Mutating a nanobody against a NIPSNAP family protein

The target was a NIPSNAP family protein from Bacillaceae, possibly a single domain of it, and the binder was a nanobody of 118 residues. All structures here came from modelling, and the effects on binding were predicted by evaluating those modelled interfaces, without any measurement.

Target sequence: MIYELREYVASEDKVEALHKRFKDSTLPIFEKHHIVVKGFWTDHQNPGKLVYLCQFNSIEEQKAAWRSFGSDPEWIKIKQVSEANGSLVTSMTSTLLDPVDYTPQP

Starting nanobody: QVQLVETGGGLVQPGGSLKLSCAASGSIDNNYVVGWYRQAPGKQRELVATMFGRIAIISEDSVKGRFTISRDNAKNTVYLQMNSLKPEDTAVYYCNAFNVDAPFESYWGQGTQVTVSS

The two are predicted to dock like this:
């Protein structure tokens, strides 16, 4: 079990468009490619920063899932159309995380 | 980080041809989706053509049969061959690319002007 924390800084004037693309398109396509999201947040001090946590069974599955998503013709079309007037994301970081045994259970 | 540079624009008469080039500073192999966009005066930027691996798609109906997209991996370059040019093809043409392994990143060129006029 491995987790991935992703942080996207939206491009200027693109915050709402980024959230809309996630809600309407990106999340349904994540399900298609077995990208399990545990939560979505914005940074309280920087609302243009979108943060989300993914869960995978292994590093190999994490790599395969992102390649499967990124090469999906449905995603490629959505990205190209939504970003015709510029990228929605100006920067991103990804941090792979190993769980520890003291995480409170739900 | 990849930088993209478009070349090959210019002034051409109706019925003429131009070949645009999108050259990358780094490798743009078969993992990259490359798109050509154009922005005519007073209009929104629109997708014209896409190249991903060996898949070539012309997205704009008005240019189907006239425009062709191709790639040369050895030169890290993607081409847009534009034939039978019309005044309505006048626009700034932009190259865009993204790696499928980093699907939320993308890179844009600065654009090259194409003017179709008598």
């Amino acid at each position: 079990m491995i987790y991935e924390l992703r942080e996207y800084v939206a491009s200027e004037d693109k915050v709402e468009a980024l959230h809309k693309r996630f809600k309407d398109s990106t999340l349904p396509i994540f399900e298609k490619h077995h990208i399990v999201v545990k939560g979505f947040w914005t940074d309280h001090q920087n609302p243009g920063k979108l943060v989300y946590l993914c869960q995978f069974n292994s590093i190999e599955e994490q790599k395969a899932a992102w390649r499967s998503f990124g090469s999906d013709p449905e995603w490629i079309k959505i990205k190209q159309v939504s970003e015709a007037n510029g990228s929605l994301v100006t920067s991103m970081t990804s941090t792979l995380l190993d769980p520890v045994d003291y995480t409170p259970q739900p | 980080q990849v930088q993209l540079v478009e070349t090959g624009g210019g002034l051409v008469q109706p019925g003429g041809s131009l070949k645009l080039s999108c050259a990358a500073s780094g490798s743009i192999d078969n993992n990259y989706v490359v798109g050509w966009y154009r922005q005519a005066p007073g209009k929104q930027r629109e997708l014209v053509a896409t190249m991903f691996g060996r898949i070539a798609i012309i997205s704009e109906d008005s240019v189907k049969g006239r425009f062709t997209i191709s790639r040369d991996n050895a030169k890290n370059t993607v081409y847009l061959q534009m034939n039978s040019l019309k005044p309505e093809d006048t626009a700034v043409y932009y190259c865009n690319a993204f790696n499928v392994d980093a699907p939320f990143e993308s890179y844009w060129g600065q654009g090259t002007q194409v003017t179709v006029s008598s």

Residues are numbered sequentially along each chain, not by an antibody scheme. The starting design lay along a helical stretch of the target and the loop after it. Asn31 in the nanobody's CDR1 and Asp101 in CDR3 met the target's Arg67, while Val33, Phe52 and Phe98 gathered around the target's Ile76. Nanobody residues Tyr37, Leu47 and Thr50 surrounded the target's Gln80, and the framework extended to its Ala84 and Asn85. Further along CDR3, Phe104 rested among target residues including Tyr8, Phe22 and Trp75.

Each step mutated the incumbent, the best design so far, and was judged against it. The starting design was the first incumbent.

Step 1. V100Q and F104N were made together in CDR3, and the modelled interface deteriorated. Gln100 kept valine's contacts with the target's Gly70 and Ser71 and added a hydrogen bond to the Ser71 backbone. Asn104, however, only grazed the target's Ser91 and Met92, whereas phenylalanine had sat in a largely aromatic cluster. The pose shifted too. Losing the ring is a plausible cause, though the pair was not separated.

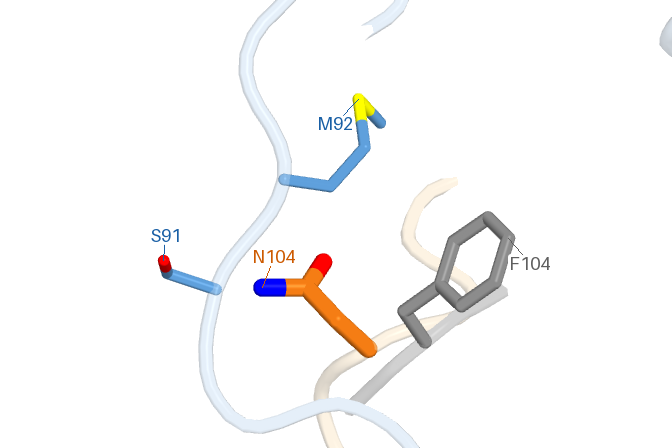
F104N near target Ser91 and Met92, with the old binder laid onto the new pose, the old side chain gray, the new one orange and target residues blue. In every panel, a dashed line is a polar contact in that particular model; the text counts only contacts that most of the models share.

Step 2. V33K in CDR1 and T50H in CDR2 had a strongly negative predicted effect. Val33 had leaned against the target's Ile76, and Thr50 had hydrogen-bonded to its Gln80. The variant could not be placed reliably, so its contacts are unknown. Either larger side chain may have crowded the interface.

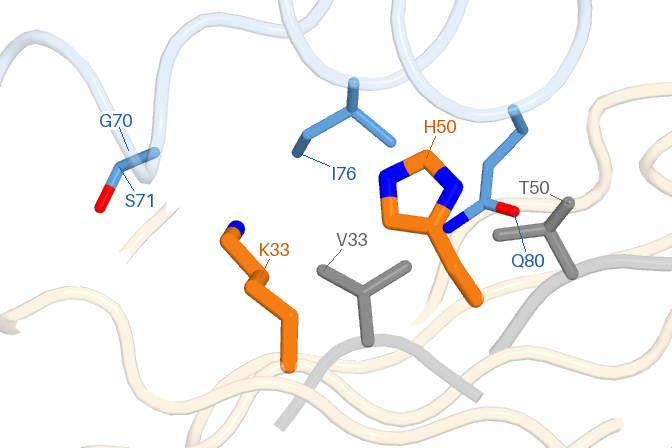
V33K and T50H, with target Gly70, Ser71, Ile76 and Gln80.

Step 3. With V100H and D101E in CDR3, predicted binding was greatly reduced. His100 touched the target's Gly70 but no longer Ser71, and Glu101 failed to keep aspartate's salt bridge to the target's Arg67. The nanobody shifted, trading contacts elsewhere. Preserving the negative charge was not enough to preserve the bridge, although either mutation could have moved the loop.

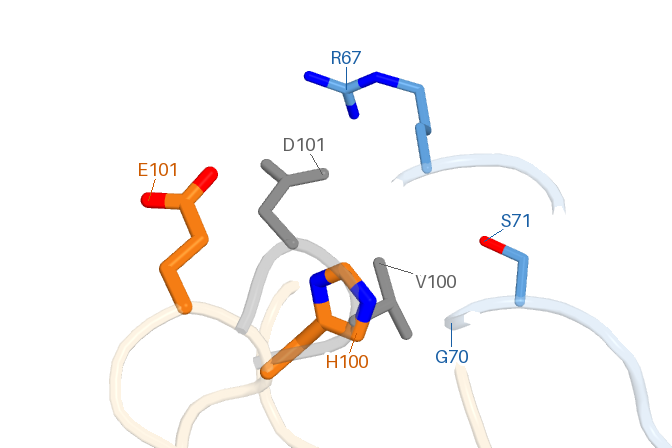
V100H and D101E, with target Arg67, Gly70 and Ser71.

Step 4. N31E in CDR1 made the modelled interface worse. Asparagine had hydrogen-bonded to the target's Arg67, while glutamate found no lasting partner. An acid suits arginine in principle, but this longer side chain probably put its charge in the wrong place.

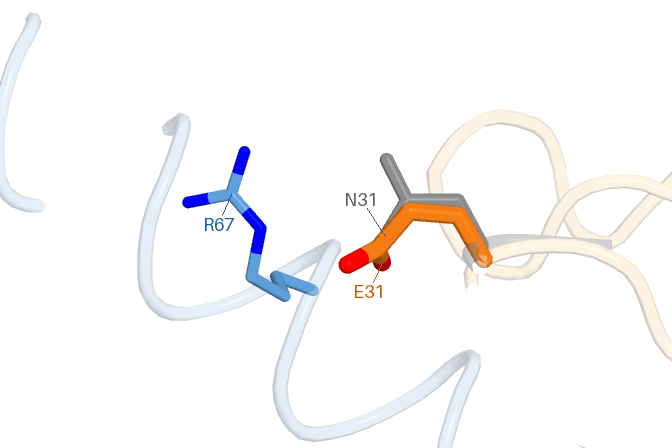
N31E, with target Arg67.

Step 5. After T50I in CDR2, the modelled interface deteriorated sharply. Threonine's hydrogen bond to the target's Gln80 gave way to glancing contact with Ile76 and Gln80, and the nanobody's Phe98 came off Ile76. Isoleucine is branched like threonine but lacks a hydroxyl, which this position seemed to need.

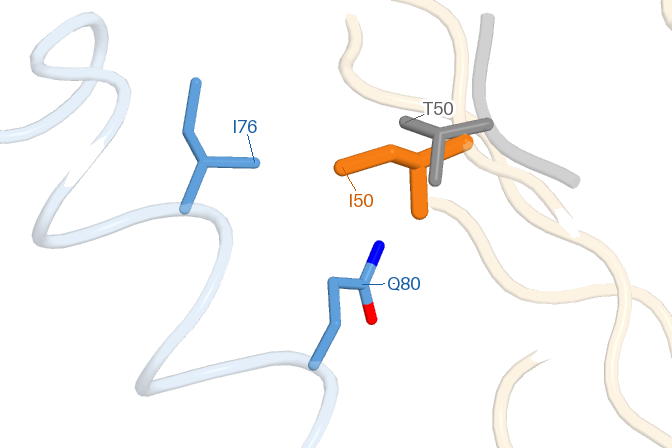
T50I, with target Ile76 and Gln80.

Step 6. N31D in CDR1 improved predicted binding. The hydrogen bond to the target's Arg67 became a salt bridge. Aspartate has nearly the shape of asparagine, so it likely added charge while keeping a geometry that glutamate could not. This design became the incumbent.

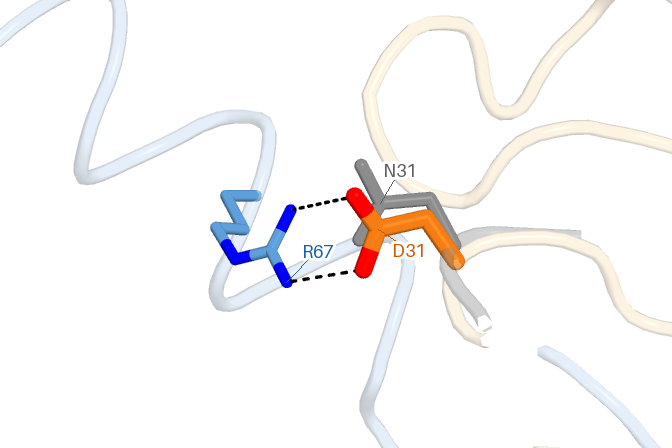
N31D, with target Arg67.

Step 7. The predicted effect of N99D in CDR3 was strongly negative. Neither side chain made a persistent contact with the target. Nearby, however, the nanobody's Pro103 lost its backbone hydrogen bond to the target's Trp75, and Phe104 left the target's Phe22 and Thr26. The new charge may have disturbed the shape of the loop.

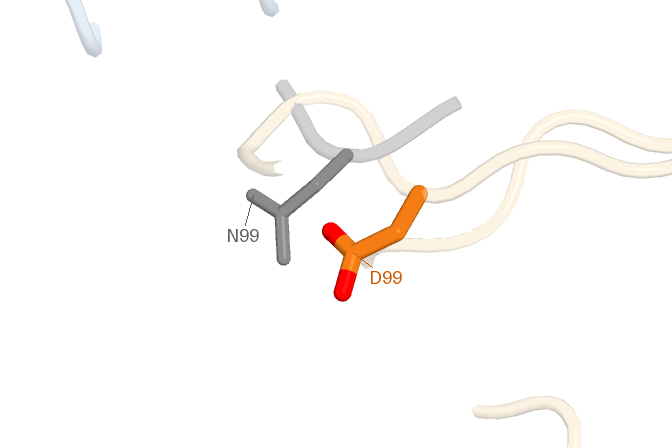
N99D, with no target residue close enough to be drawn.

Step 8. V33S in CDR1 greatly reduced predicted binding. Serine still touched the target's Ile76, as valine had. Elsewhere, the nanobody's Phe104 lost the target's Trp66, and Arg45 gained a bond to the target's Ala84 backbone. These changes hardly explain so large a loss, but a small polar group is probably a poorer neighbour for isoleucine.

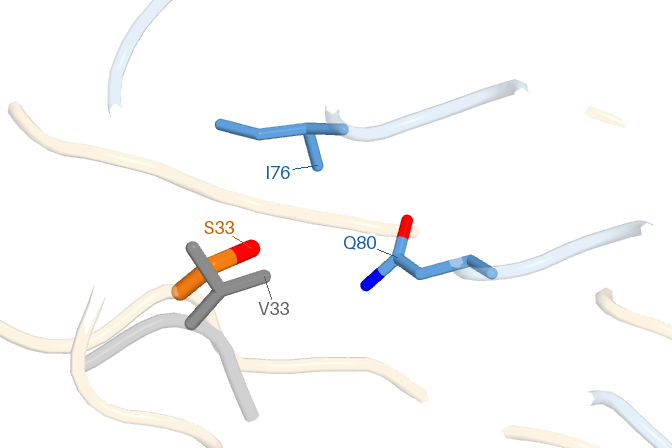
V33S, with target Ile76 and Gln80.

Step 9. With S106A in CDR3, the modelled interface deteriorated. Serine had hydrogen-bonded to the target's Glu83 and Ser87, whereas alanine only brushed these and Lys79. The methyl group apparently offered too little in exchange for the hydroxyl.

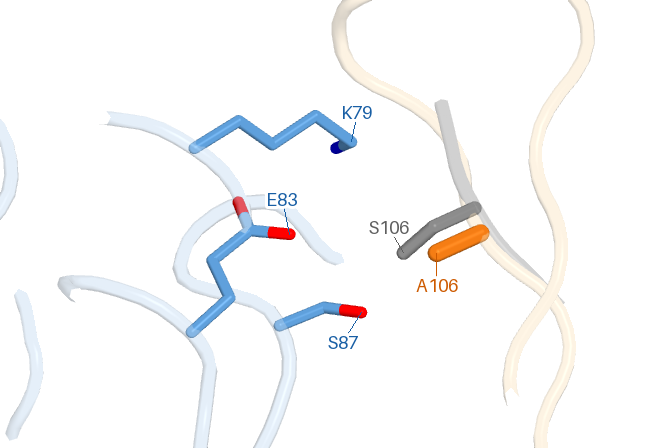
S106A, with target Lys79, Glu83 and Ser87.

Step 10. E105G in CDR3 had a negative predicted effect. The backbone hydrogen bond to the target's Lys79 survived and the nanobody's Phe104 added another, but Ser106 lost its bond to the target's Glu83. Glycine may have loosened the loop, or the acid near Lys79 may have been missed.

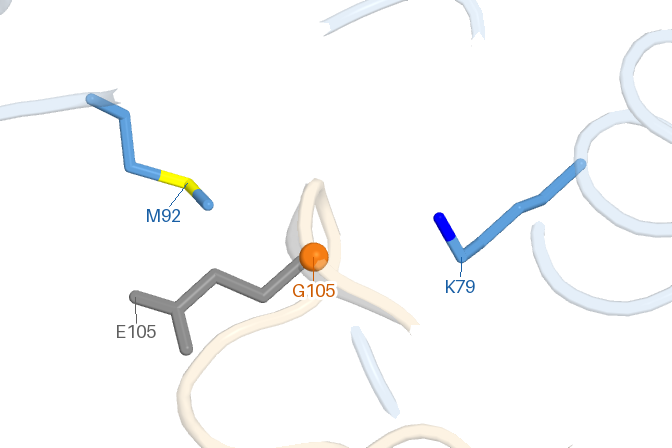
E105G, with target Lys79 and Met92.

Step 11. T50I was tried again, now alongside Asp31, and predicted binding was reduced, though less steeply than before. This time isoleucine lay against the target's Gln80, still without threonine's hydrogen bond. The nanobody's Leu47 lost Gln80, while Tyr37 and Ser106 gained bonds to the target's Gln80 and Lys79, respectively. Both attempts suggested that the hydroxyl was useful.

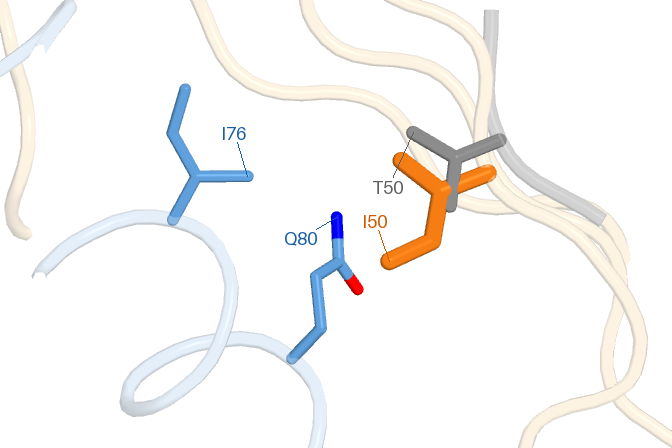
T50I in the Asp31 design, with target Ile76 and Gln80.

Step 12. Combining G35E in CDR1 with F98G in CDR3 made the modelled interface much worse. Glu35 hydrogen-bonded to the target's Gln80, which glycine had scarcely reached. Gly98 gave up phenylalanine's contacts with the target's Ile76 and Lys79, and the nanobody's Ser106 and Trp108 also lost contacts. A cavity, an awkwardly enclosed charge, or both could have outweighed the new bond.

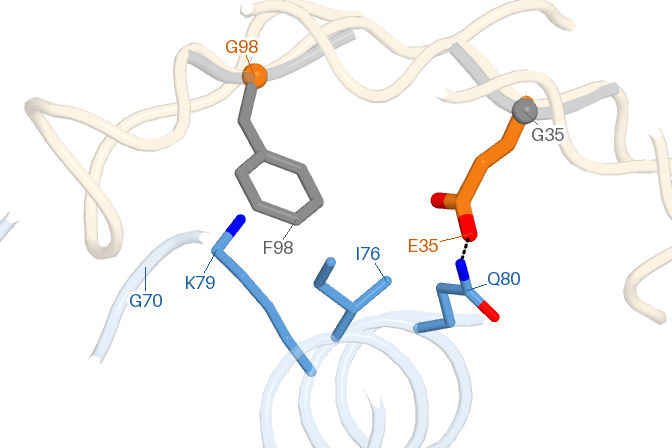
G35E and F98G, with target Ile76, Lys79 and Gln80.

Step 13. For V100D with D101L in CDR3, the predicted effect was strongly negative. Val100 had rested against the target's Arg67, Gly70 and Ser71, and Asp101 had formed a salt bridge with Arg67. No dependable pose emerged for the variant. Moving the acid one position along, and swapping the nonpolar residue with it, presumably mismatched this surface.

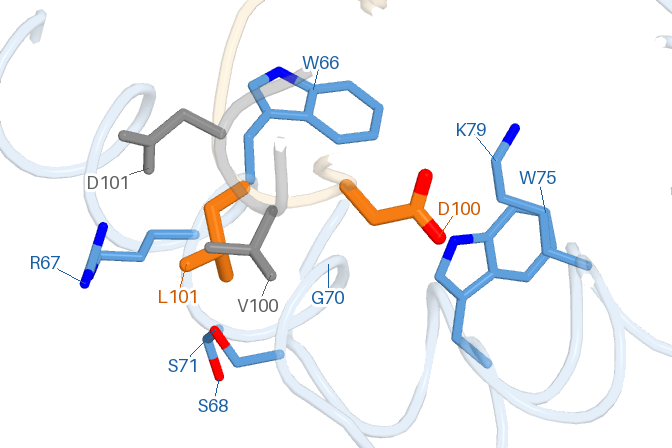
V100D and D101L laid onto the earlier design's pose, with target residues including Arg67, Gly70 and Ser71.

Step 14. G35A in CDR1 and F98T in CDR3 left predicted binding essentially unchanged. Ala35, like glycine, only skimmed the target's Gln80. Thr98 kept contact with the target's Lys79 but not Ile76, and the nanobody's Pro103, Ser106 and Trp108 each lost an interaction. The contacts do not explain why this was tolerated. The incumbent stayed in place.

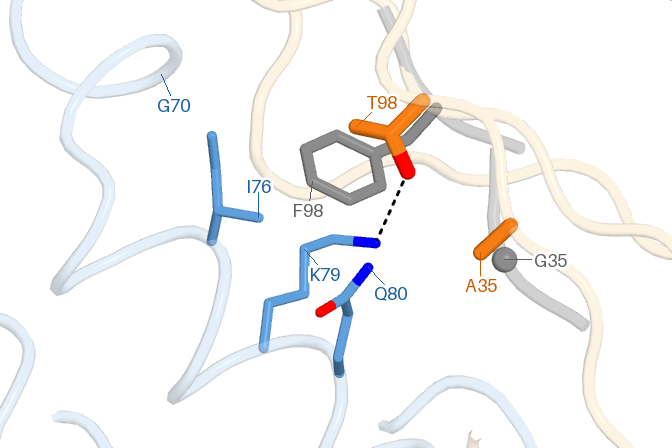
G35A and F98T, with target Ile76, Lys79 and Gln80.

Step 15. With F52L and A56V in CDR2, the modelled interface improved. Leu52 touched the target's Ser71 and Ile76 as phenylalanine had, and Val56, like alanine, had no steady partner. The nanobody's Val33 and Thr50 settled against the target's Gln80 and Arg45 bonded to the Ala84 backbone, although Phe98 left Ile76. The pair may have allowed closer seating, but neither mutation can be credited alone. Both were carried forward.

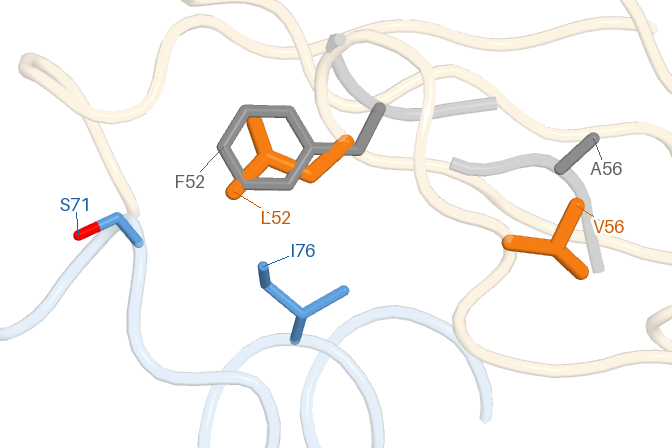
F52L and A56V, with target Ser71 and Ile76.

Step 16. Predicted binding fell steeply with N96D, at the base of CDR3. In the incumbent, Asn96 hydrogen-bonded to the target's Gln80, but the variant's placement was too uncertain to read contacts from. Aspartate cannot donate a side-chain hydrogen bond, and its charge would face a neutral partner, so the swap that suited position 31 probably met the wrong surroundings here.

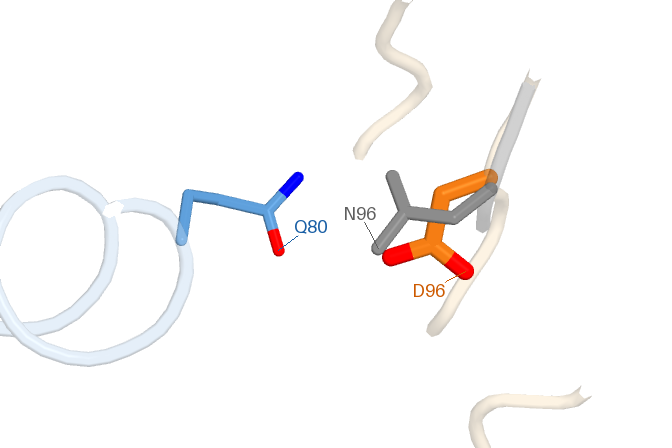
N96D laid onto the earlier design's pose, with target Gln80.

Step 17. S106V in CDR3 had a positive predicted effect. Serine had by now been hydrogen-bonding to the target's Lys79 and Glu83, while valine made only light contact with Lys79. The nanobody's Tyr37 gained a bond to the target's Gln80 and Phe104 reached Val89, as Val100 and Pro103 shed contacts. Since alanine had not helped, valine's branched shape may have repositioned the loop favorably. This design became the incumbent.

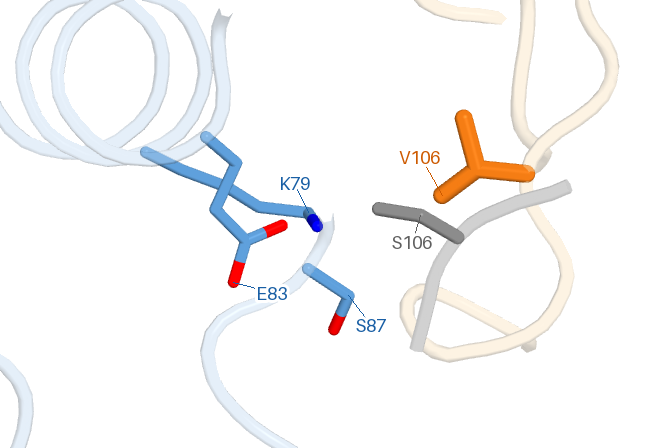
S106V, with target Lys79, Glu83 and Ser87.

Step 18. T50F in CDR2 and N96L in CDR3 caused a large deterioration of the modelled interface. Both original side chains had hydrogen-bonded to the target's Gln80, and neither replacement could. The variant found no trustworthy pose. Lost polar partners and added bulk are both plausible causes.

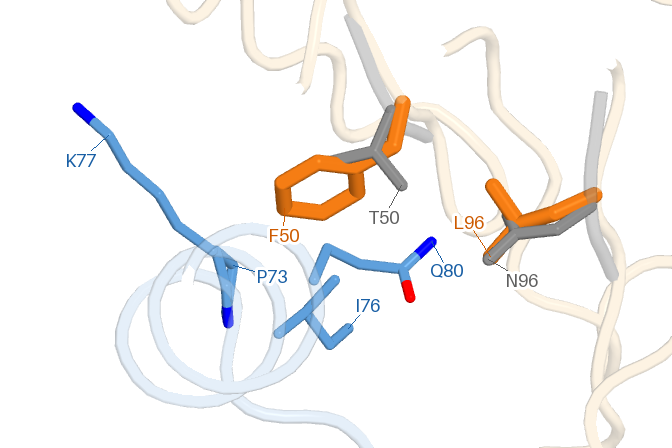
T50F and N96L laid onto the earlier design's pose, with target Pro73, Ile76, Lys77 and Gln80.

Step 19. F98L in CDR3 reduced predicted binding. Phenylalanine had pressed against the target's Lys79 and Gln80, which leucine only grazed. The nanobody's Thr50 and Asn96 lost their hydrogen bonds to Gln80, as did Tyr37 to its backbone. The ring may have supported this network in this design, although threonine had been tolerated earlier alongside Ala35.

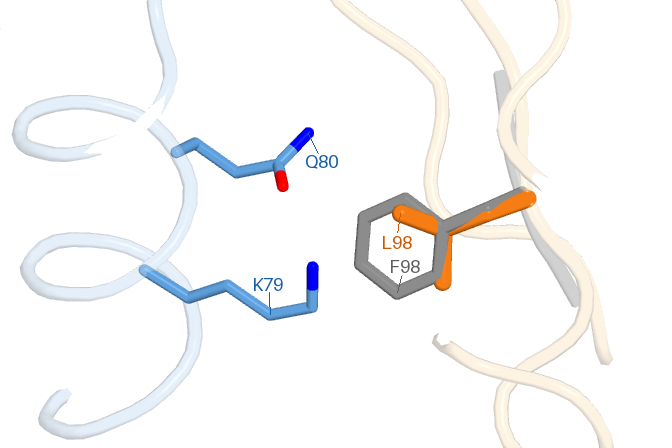
F98L, with target Lys79 and Gln80.

The best design overall was the incumbent from step 17, carrying N31D, F52L, A56V and S106V. Its predicted binding was far better than that of the start, and its interface was modelled with confidence.

Final nanobody: QVQLVETGGGLVQPGGSLKLSCAASGSIDNDYVVGWYRQAPGKQRELVATMLGRIVIISEDSVKGRFTISRDNAKNTVYLQMNSLKPEDTAVYYCNAFNVDAPFEVYWGQGTQVTVSS

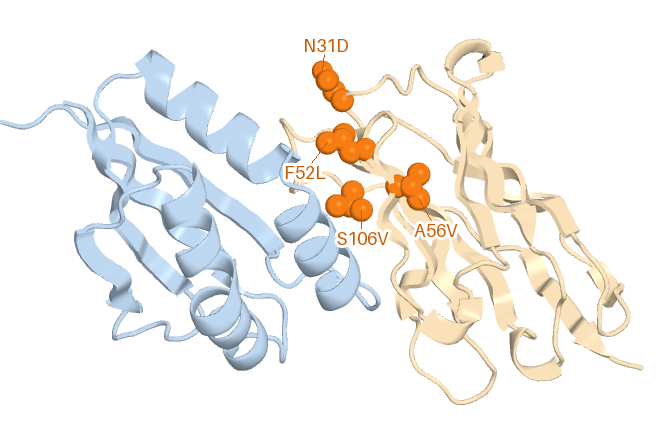
The whole final complex, with the target pale blue, the binder pale orange and the side chains that differ from the start as orange spheres.

For this target, the predictions favored short acids facing Arg67, supplied by the nanobody's Asp31 and Asp101. Glutamate did not hold the salt bridge at either position. Around the target's Gln80, they favored neutral hydrogen-bonding side chains: Tyr37, Thr50 and Asn96. Every variant that replaced Thr50 or Asn96 fared worse.

The remaining surface suited mainly nonpolar residues. The nanobody's Val33, Leu52 and Ile57 covered the target's Ile76, Val100 lay against its Arg67 and Gly70, and Phe98 against Lys79 and Gln80. Phe104 finished beside the target's Tyr8, Val89 and Met92, while the Pro103 backbone held Lys79. At nanobody position 106, the predictions preferred valine despite its slight contact, and Leu52 was supported only as a pair with Val56.

The changes to avoid, by these predictions, were polar replacements for the nanobody's Val33, bulky or nonpolar ones for Thr50, aspartate at 96 or 99, leucine at 98, glycine at 105 and alanine at 106. Positions 100, 101 and 104 were changed only in paired mutations, all unfavorable, so the case for keeping each is less direct.